Designing a minibinder for a Rickettsiales acyl carrier protein

The target is an acyl carrier protein from Rickettsiales: MSENIEQKIIAPSVDTLKNDDVKALDRAKIEQKIIQIVAETLRIDETKISLGSKFGDDLAADSLDLVELMMAIEEAFKCDIPDTETKKISTVADAVDYVTKHLNS

The starting binder is: SPPTKEELAIMLEYSVKKHVPEYVEAYRAEGGLRTEEDIKRDGRGIAEYLFPDYEDTFVQFYRQFLKPVFRLISQ

Every structure and every verdict on binding here is computed, not measured.

1. What happens with D38E, which lengthens an acidic side chain in the binder's second helix? Asp38 has no steady contact with the target. The mutant is less likely to bind, by the model, and has no reliable docked position. The contacts do not explain why, and the starting design remains the running best.

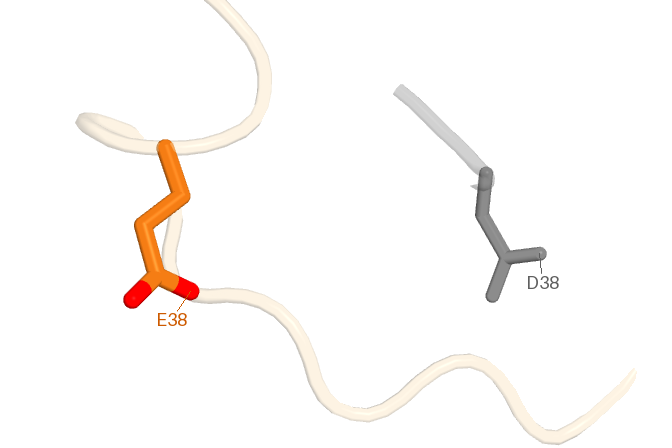
D38E, with the mutant laid onto the earlier pose, has no target residue near enough to draw; close-ups show old side chains in gray, new ones in orange and target residues in blue. Each close-up shows one of several predicted models, with close polar atoms joined by dashes; the text follows the consensus of the predictions, so the two can differ.

2. How does Y62L fare in the third helix? The binder's Tyr62 rests against the target's Leu64, Val67 and Glu68, and hydrogen-bonds to Glu68. By the model, binding becomes less likely, so the change is dropped. No convincing complex emerges, perhaps because leucine keeps the greasy character but has neither the flat ring nor the hydroxyl.

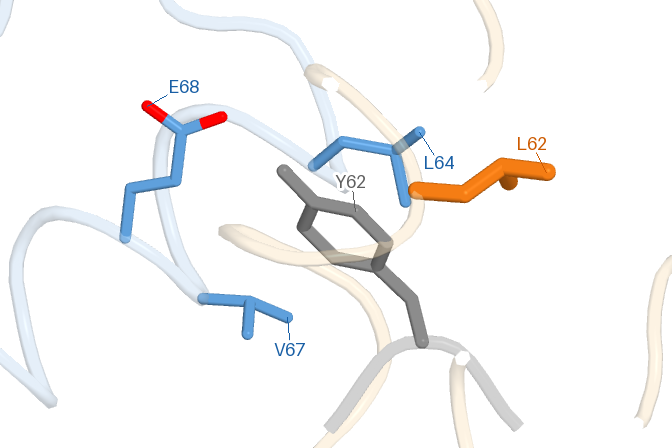
Y62L, laid onto the earlier pose, beside the target's Leu64, Val67 and Glu68.

3. What does Y62V do at the same spot? It puts a small, branched side chain where tyrosine meets the target's Leu64, Val67 and Glu68. This mutant is also less likely to bind, by the model, and is set aside. Its placement is uncertain; valine probably cannot span the patch, and its side chain offers no hydrogen bond.

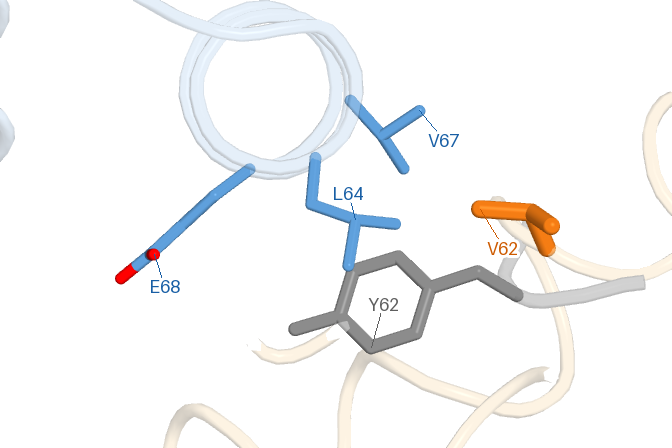
Y62V with the target's Leu64, Val67 and Glu68.

4. What comes of pairing K67R and P68A in the third helix? The binder's Lys67 lies against the target's Met71 and forms a salt bridge with Glu74, while Pro68 has no lasting target contact. The model finds the pair more likely to bind, and it becomes the running best. Arg67 keeps the lysine's contacts and adds a salt bridge to the target's Asp80; Ala68 stays off the interface. Arginine's reach could help, as could removing a proline from a helix, but this mutant cannot separate the two.

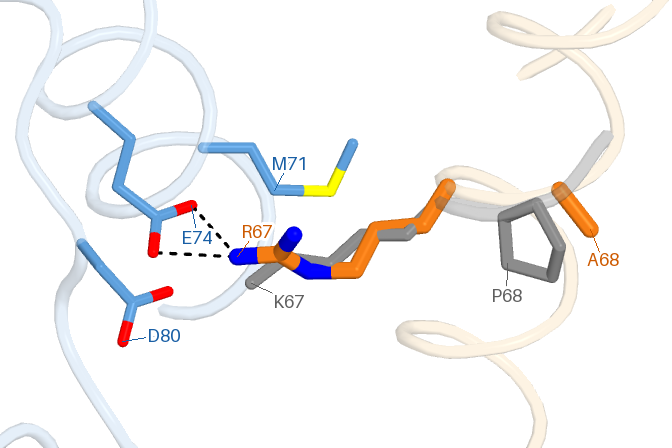
K67R and P68A, with the target's Met71, Glu74 and Asp80.

5. How does the design respond to R63H? The binder's Arg63 touches the target's Val67, forms a salt bridge with Asp83 and hydrogen-bonds to the backbone of Ile81. The mutant is less likely to bind, by the model, and is not kept. It cannot be docked with confidence. Histidine is shorter and mostly neutral, so it probably serves this acidic patch poorly.

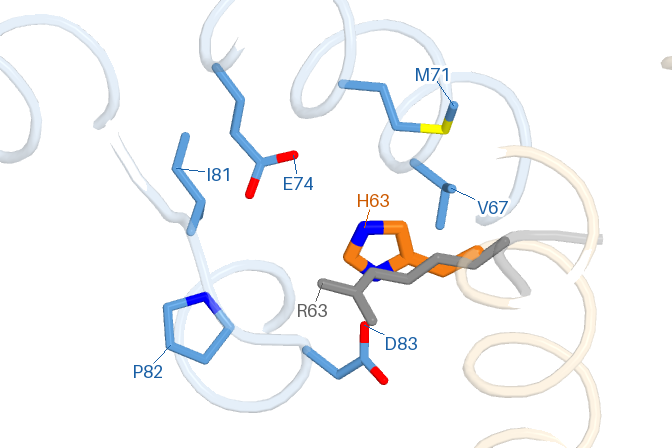
R63H among the target's Val67, Met71, Glu74, Ile81, Pro82 and Asp83.

6. What is the effect of K40I in the second helix? The binder's Lys40 leans on the target's Glu68. The model makes binding far less likely, and Lys40 stays. No dependable pose is found. A flexible, positive side chain plausibly suits the neighboring glutamate better than a branched hydrocarbon does.

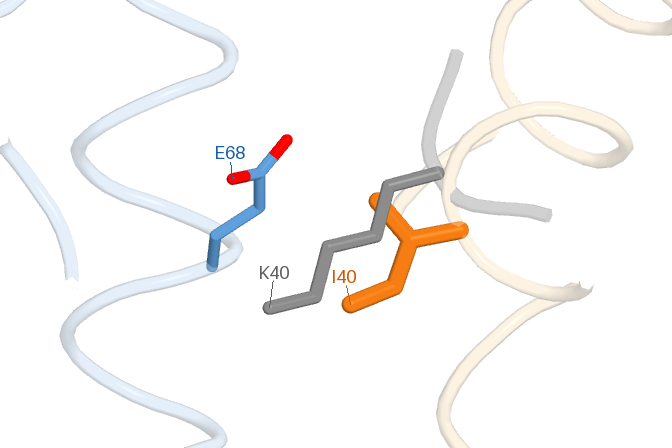
K40I next to the target's Glu68.

7. Can Y62N stand in for the tyrosine that covers the target's Leu64, Val67 and Glu68? By the model, this mutant is far less likely to bind, and it is discarded. Its position on the target is unresolved. Asparagine can donate a hydrogen bond, but it is presumably too short and polar to cover the hydrophobic surface as well.

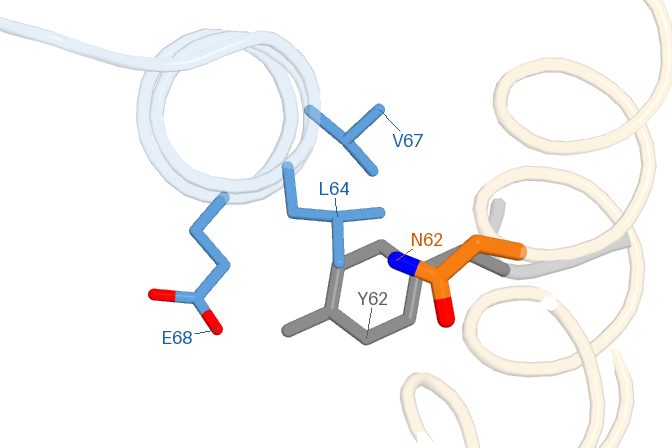
Y62N facing the target's Leu64, Val67 and Glu68.

8. What follows from D53G, in the loop between the second and third helices? The binder's Asp53 makes no regular contact with the target. The mutant is far more likely to bind, by the model, and takes over as the running best. Gly53 makes no such contact either, so any explanation is indirect. Glycine may let the loop turn more easily, or shedding a negative charge may help against an acidic target.

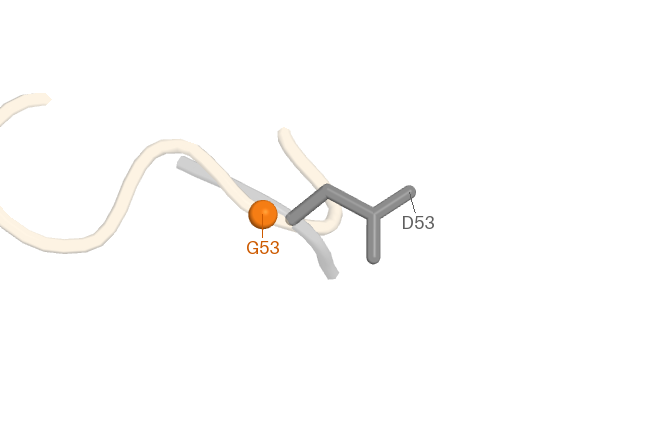
D53G, with no target residue close enough to be drawn.

9. Where does E48S lead? The binder's Glu48, in the second helix, only grazes the target's Leu64. Binding is far less likely, by the model, so the running best keeps its glutamate. Ser48 has no steady target contact. So faint a touch hardly explains the size of the loss; serine's weaker preference for helices may contribute.

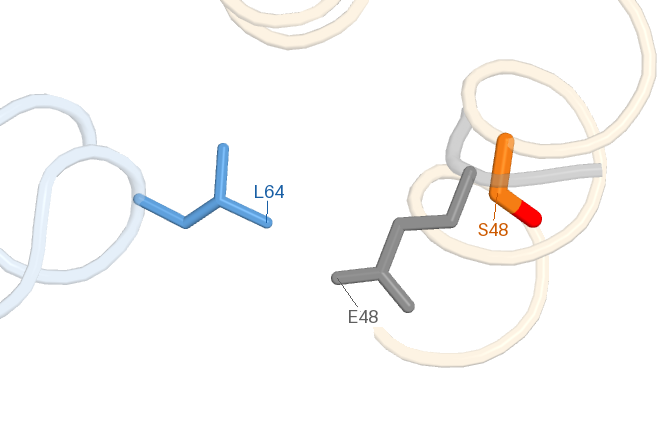
E48S near the target's Leu64.

10. What do K40N and D56A do together? The binder's Lys40 now has a salt bridge to the target's Glu68, and Asp56, in the third helix, has one to the target's Lys87. The model rates the mutant far less likely to bind, and neither change is kept. No trustworthy complex forms. Each change removes a charge pair, so the blame cannot be divided, though the result agrees with K40I in suggesting that the lysine matters.

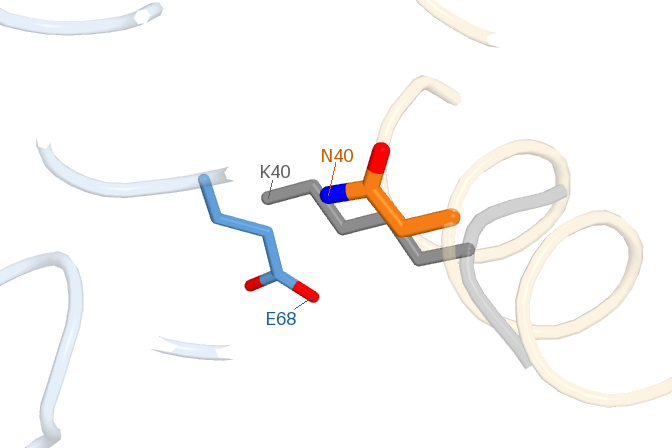
K40N beside the target's Glu68.

11. How does Q60E play out in the third helix? The binder's Gln60 just brushes the target's Asp83. This mutant is less likely to bind, by the model, and goes no further. Glu60 puts a negative charge close to Asp83, and repulsion may unsettle its surroundings. The binder's Arg63 loses its packing against Asp83 and a salt bridge to Glu74, while Asp56 loses its bridge to the target's Lys87.

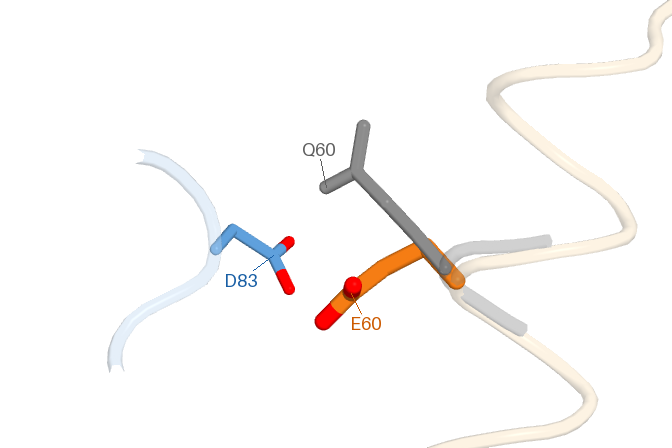
Q60E near the target's Asp83.

12. What happens when R44K is combined with L66Y? The binder's Arg44, in the second helix, forms salt bridges with the target's Asp62, Asp65 and Glu68 and lies against Leu64. Leu66, in the third helix, sits on the target's Met71. By the model, the pair is far less likely to bind, so both are dropped. The docking is uncertain. Lysine may not bridge the acidic cluster as arginine's broad tip does, or tyrosine may crowd Met71; either could be responsible.

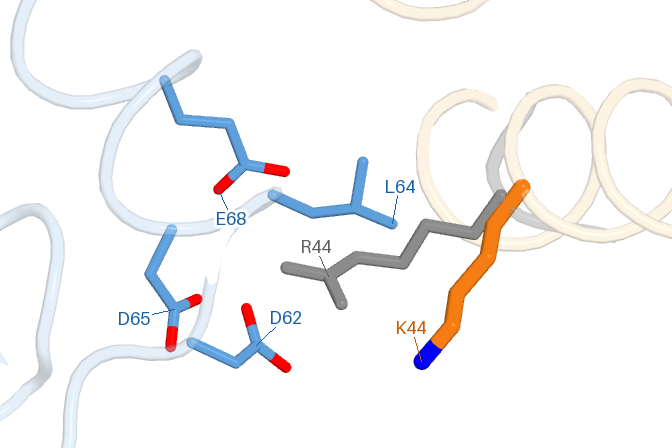
R44K with the target's Asp62, Leu64, Asp65 and Glu68.

13. What does F58Q bring to the third helix? The binder's Phe58 presses against the target's Leu64. The mutant is more likely to bind, by the model, and is the new running best. Gln58 makes only glancing contact with Leu64, and the binder's neighboring Val59 shifts its packing from Leu64 to the target's Val67. Removing the bulky ring may let the helix settle more comfortably.

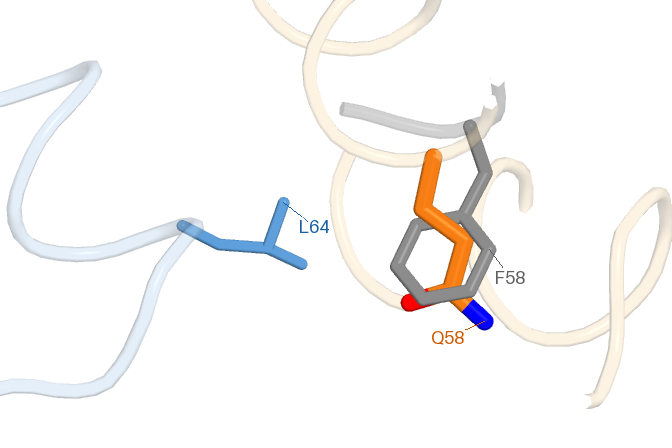
F58Q beside the target's Leu64.

14. Does I10V, in the binder's first helix, make a difference? Ile10 has no persistent target contact. The mutant is about as likely to bind, by the model, and the running best stands. Val10 is also clear of the target, so this small trim probably leaves the interface undisturbed.

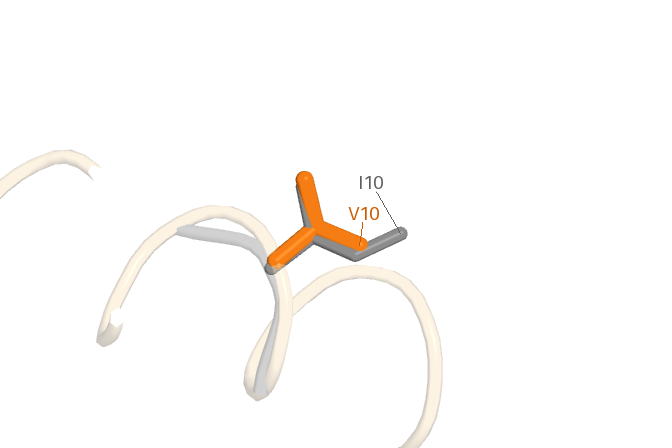
I10V, with no target residue within drawing range.

15. How does the larger ring of Y62W compare? The binder's Tyr62 still covers the target's Leu64 and Val67 and hydrogen-bonds to Glu68. The model judges this mutant far less likely to bind, and tyrosine is retained. No credible pose results. Since leucine, valine and asparagine also lose ground, the site seems to favor tyrosine's particular size and hydroxyl placement.

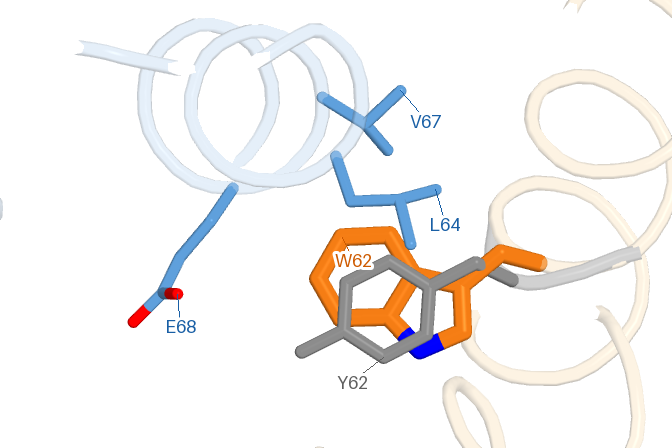
Y62W against the target's Leu64, Val67 and Glu68.

16. What does R44L do on its own? The binder's Arg44 pairs with the target's Asp62, Asp65 and Glu68 while touching Leu64. Binding becomes far less likely, by the model, and the change is rejected. The mutant has no well-defined place on the target. Leucine could suit Leu64, but it presumably leaves the acidic cluster without a partner.

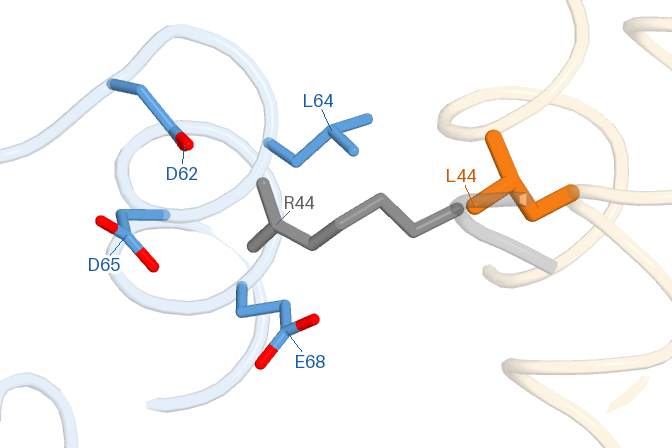
R44L among the target's Asp62, Leu64, Asp65 and Glu68.

17. What results from E37W with R44V, both in the second helix? The binder's Glu37 forms a salt bridge with the target's Arg43, and Arg44 engages Asp62, Asp65, Glu68 and Leu64. The mutant is far less likely to bind, by the model, and is not carried forward. Again the complex is poorly defined. Both changes remove salt bridges, but given R44L, losing the arginine could be enough, so the part played by Trp37 is unknown.

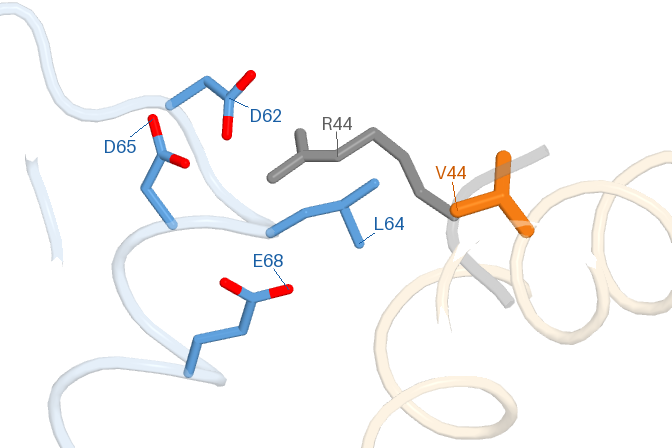
R44V with the target's Asp62, Leu64, Asp65 and Glu68.

18. What happens when R67K restores the original lysine? The binder's Arg67 lies on the target's Met71 and bridges to Glu74 and Asp80. By the model, binding is about as likely as before, and the running best keeps arginine. Lys67 holds on to Met71 and Glu74 but not Asp80, so that bridge appears dispensable. This hints that P68A contributed to the gain in mutant 4, although the design has changed elsewhere since then.

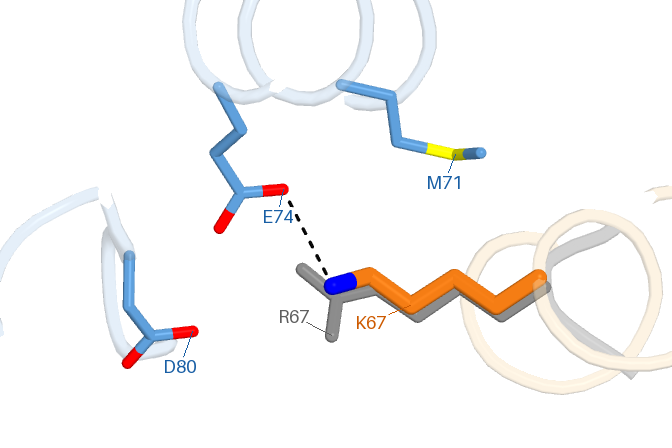
R67K near the target's Met71, Glu74 and Asp80.

19. How does R63P fare within the third helix? The binder's Arg63 touches the target's Val67, forms salt bridges with Glu74 and Asp83, and hydrogen-bonds to the Ile81 backbone. The mutant is far less likely to bind, by the model, and is left behind. Pro63 rests on Val67 and Met71 without any of those polar links, and the binder's Tyr62 loses its packing on Val67 and Glu68. As with histidine, the missing reach and charge probably matter, and proline may also distort the helix.

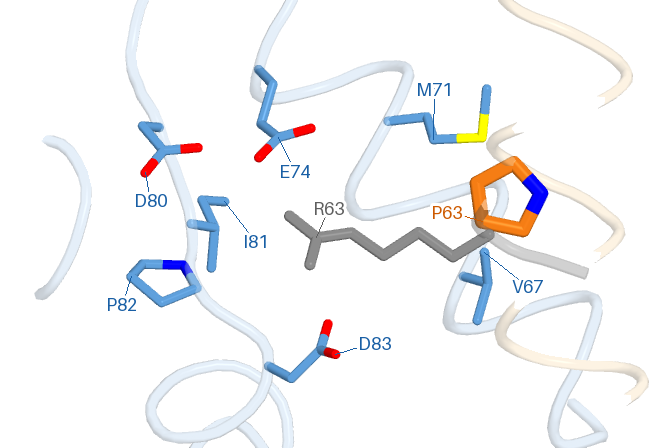
R63P among the target's Val67, Met71, Glu74, Asp80, Ile81, Pro82 and Asp83.

The best design overall is mutant 13, which carries D53G, F58Q, K67R and P68A. By the model, it is far more likely to bind than the starting design, and its interface is predicted with confidence. Its sequence is: SPPTKEELAIMLEYSVKKHVPEYVEAYRAEGGLRTEEDIKRDGRGIAEYLFPGYEDTQVQFYRQFLRAVFRLISQ

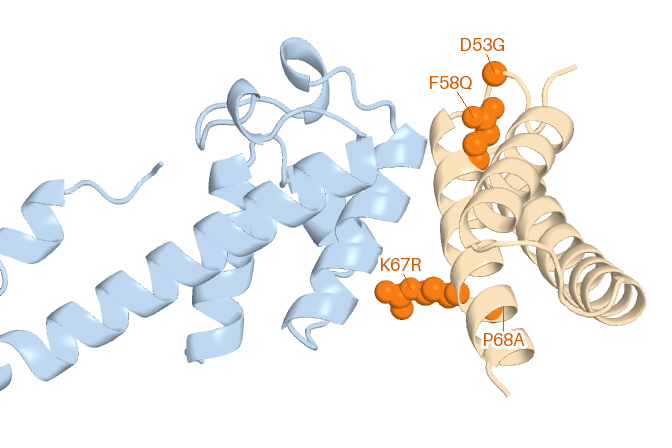
The final complex, with the target in pale blue, the binder in pale orange and side chains that differ from the start as orange spheres.

Against this target, the predictions favor a binder that covers a hydrophobic strip of Leu64, Val67 and Met71 and offers positive charges to the acidic residues around it. On the binder's second helix, that means Arg44 facing the target's Asp62, Asp65 and Glu68, Lys40 beside Glu68, and Glu48 against Leu64. The binder's Glu37 pairs with the target's Arg43, though it is never tested alone.

On the third helix, they favor Tyr62 for packing and for its hydrogen bond to the target's Glu68, and Arg63 for reaching Glu74, Asp83 and the Ile81 backbone. Binder position 67 takes arginine or lysine. The binder's Val59 and Leu66 add hydrophobic contact, and Glu55 hydrogen-bonds to the target's Ser63. Glutamine is preferred to phenylalanine at binder position 58, and glycine to aspartate in the loop at 53.

The predictions argue against replacing the binder's Tyr62, removing the positive charge at 40, 44 or 63, or placing an acid at 60 near the target's Asp83. They also disfavor D38E and E48S, so even a position with little or no target contact needs care.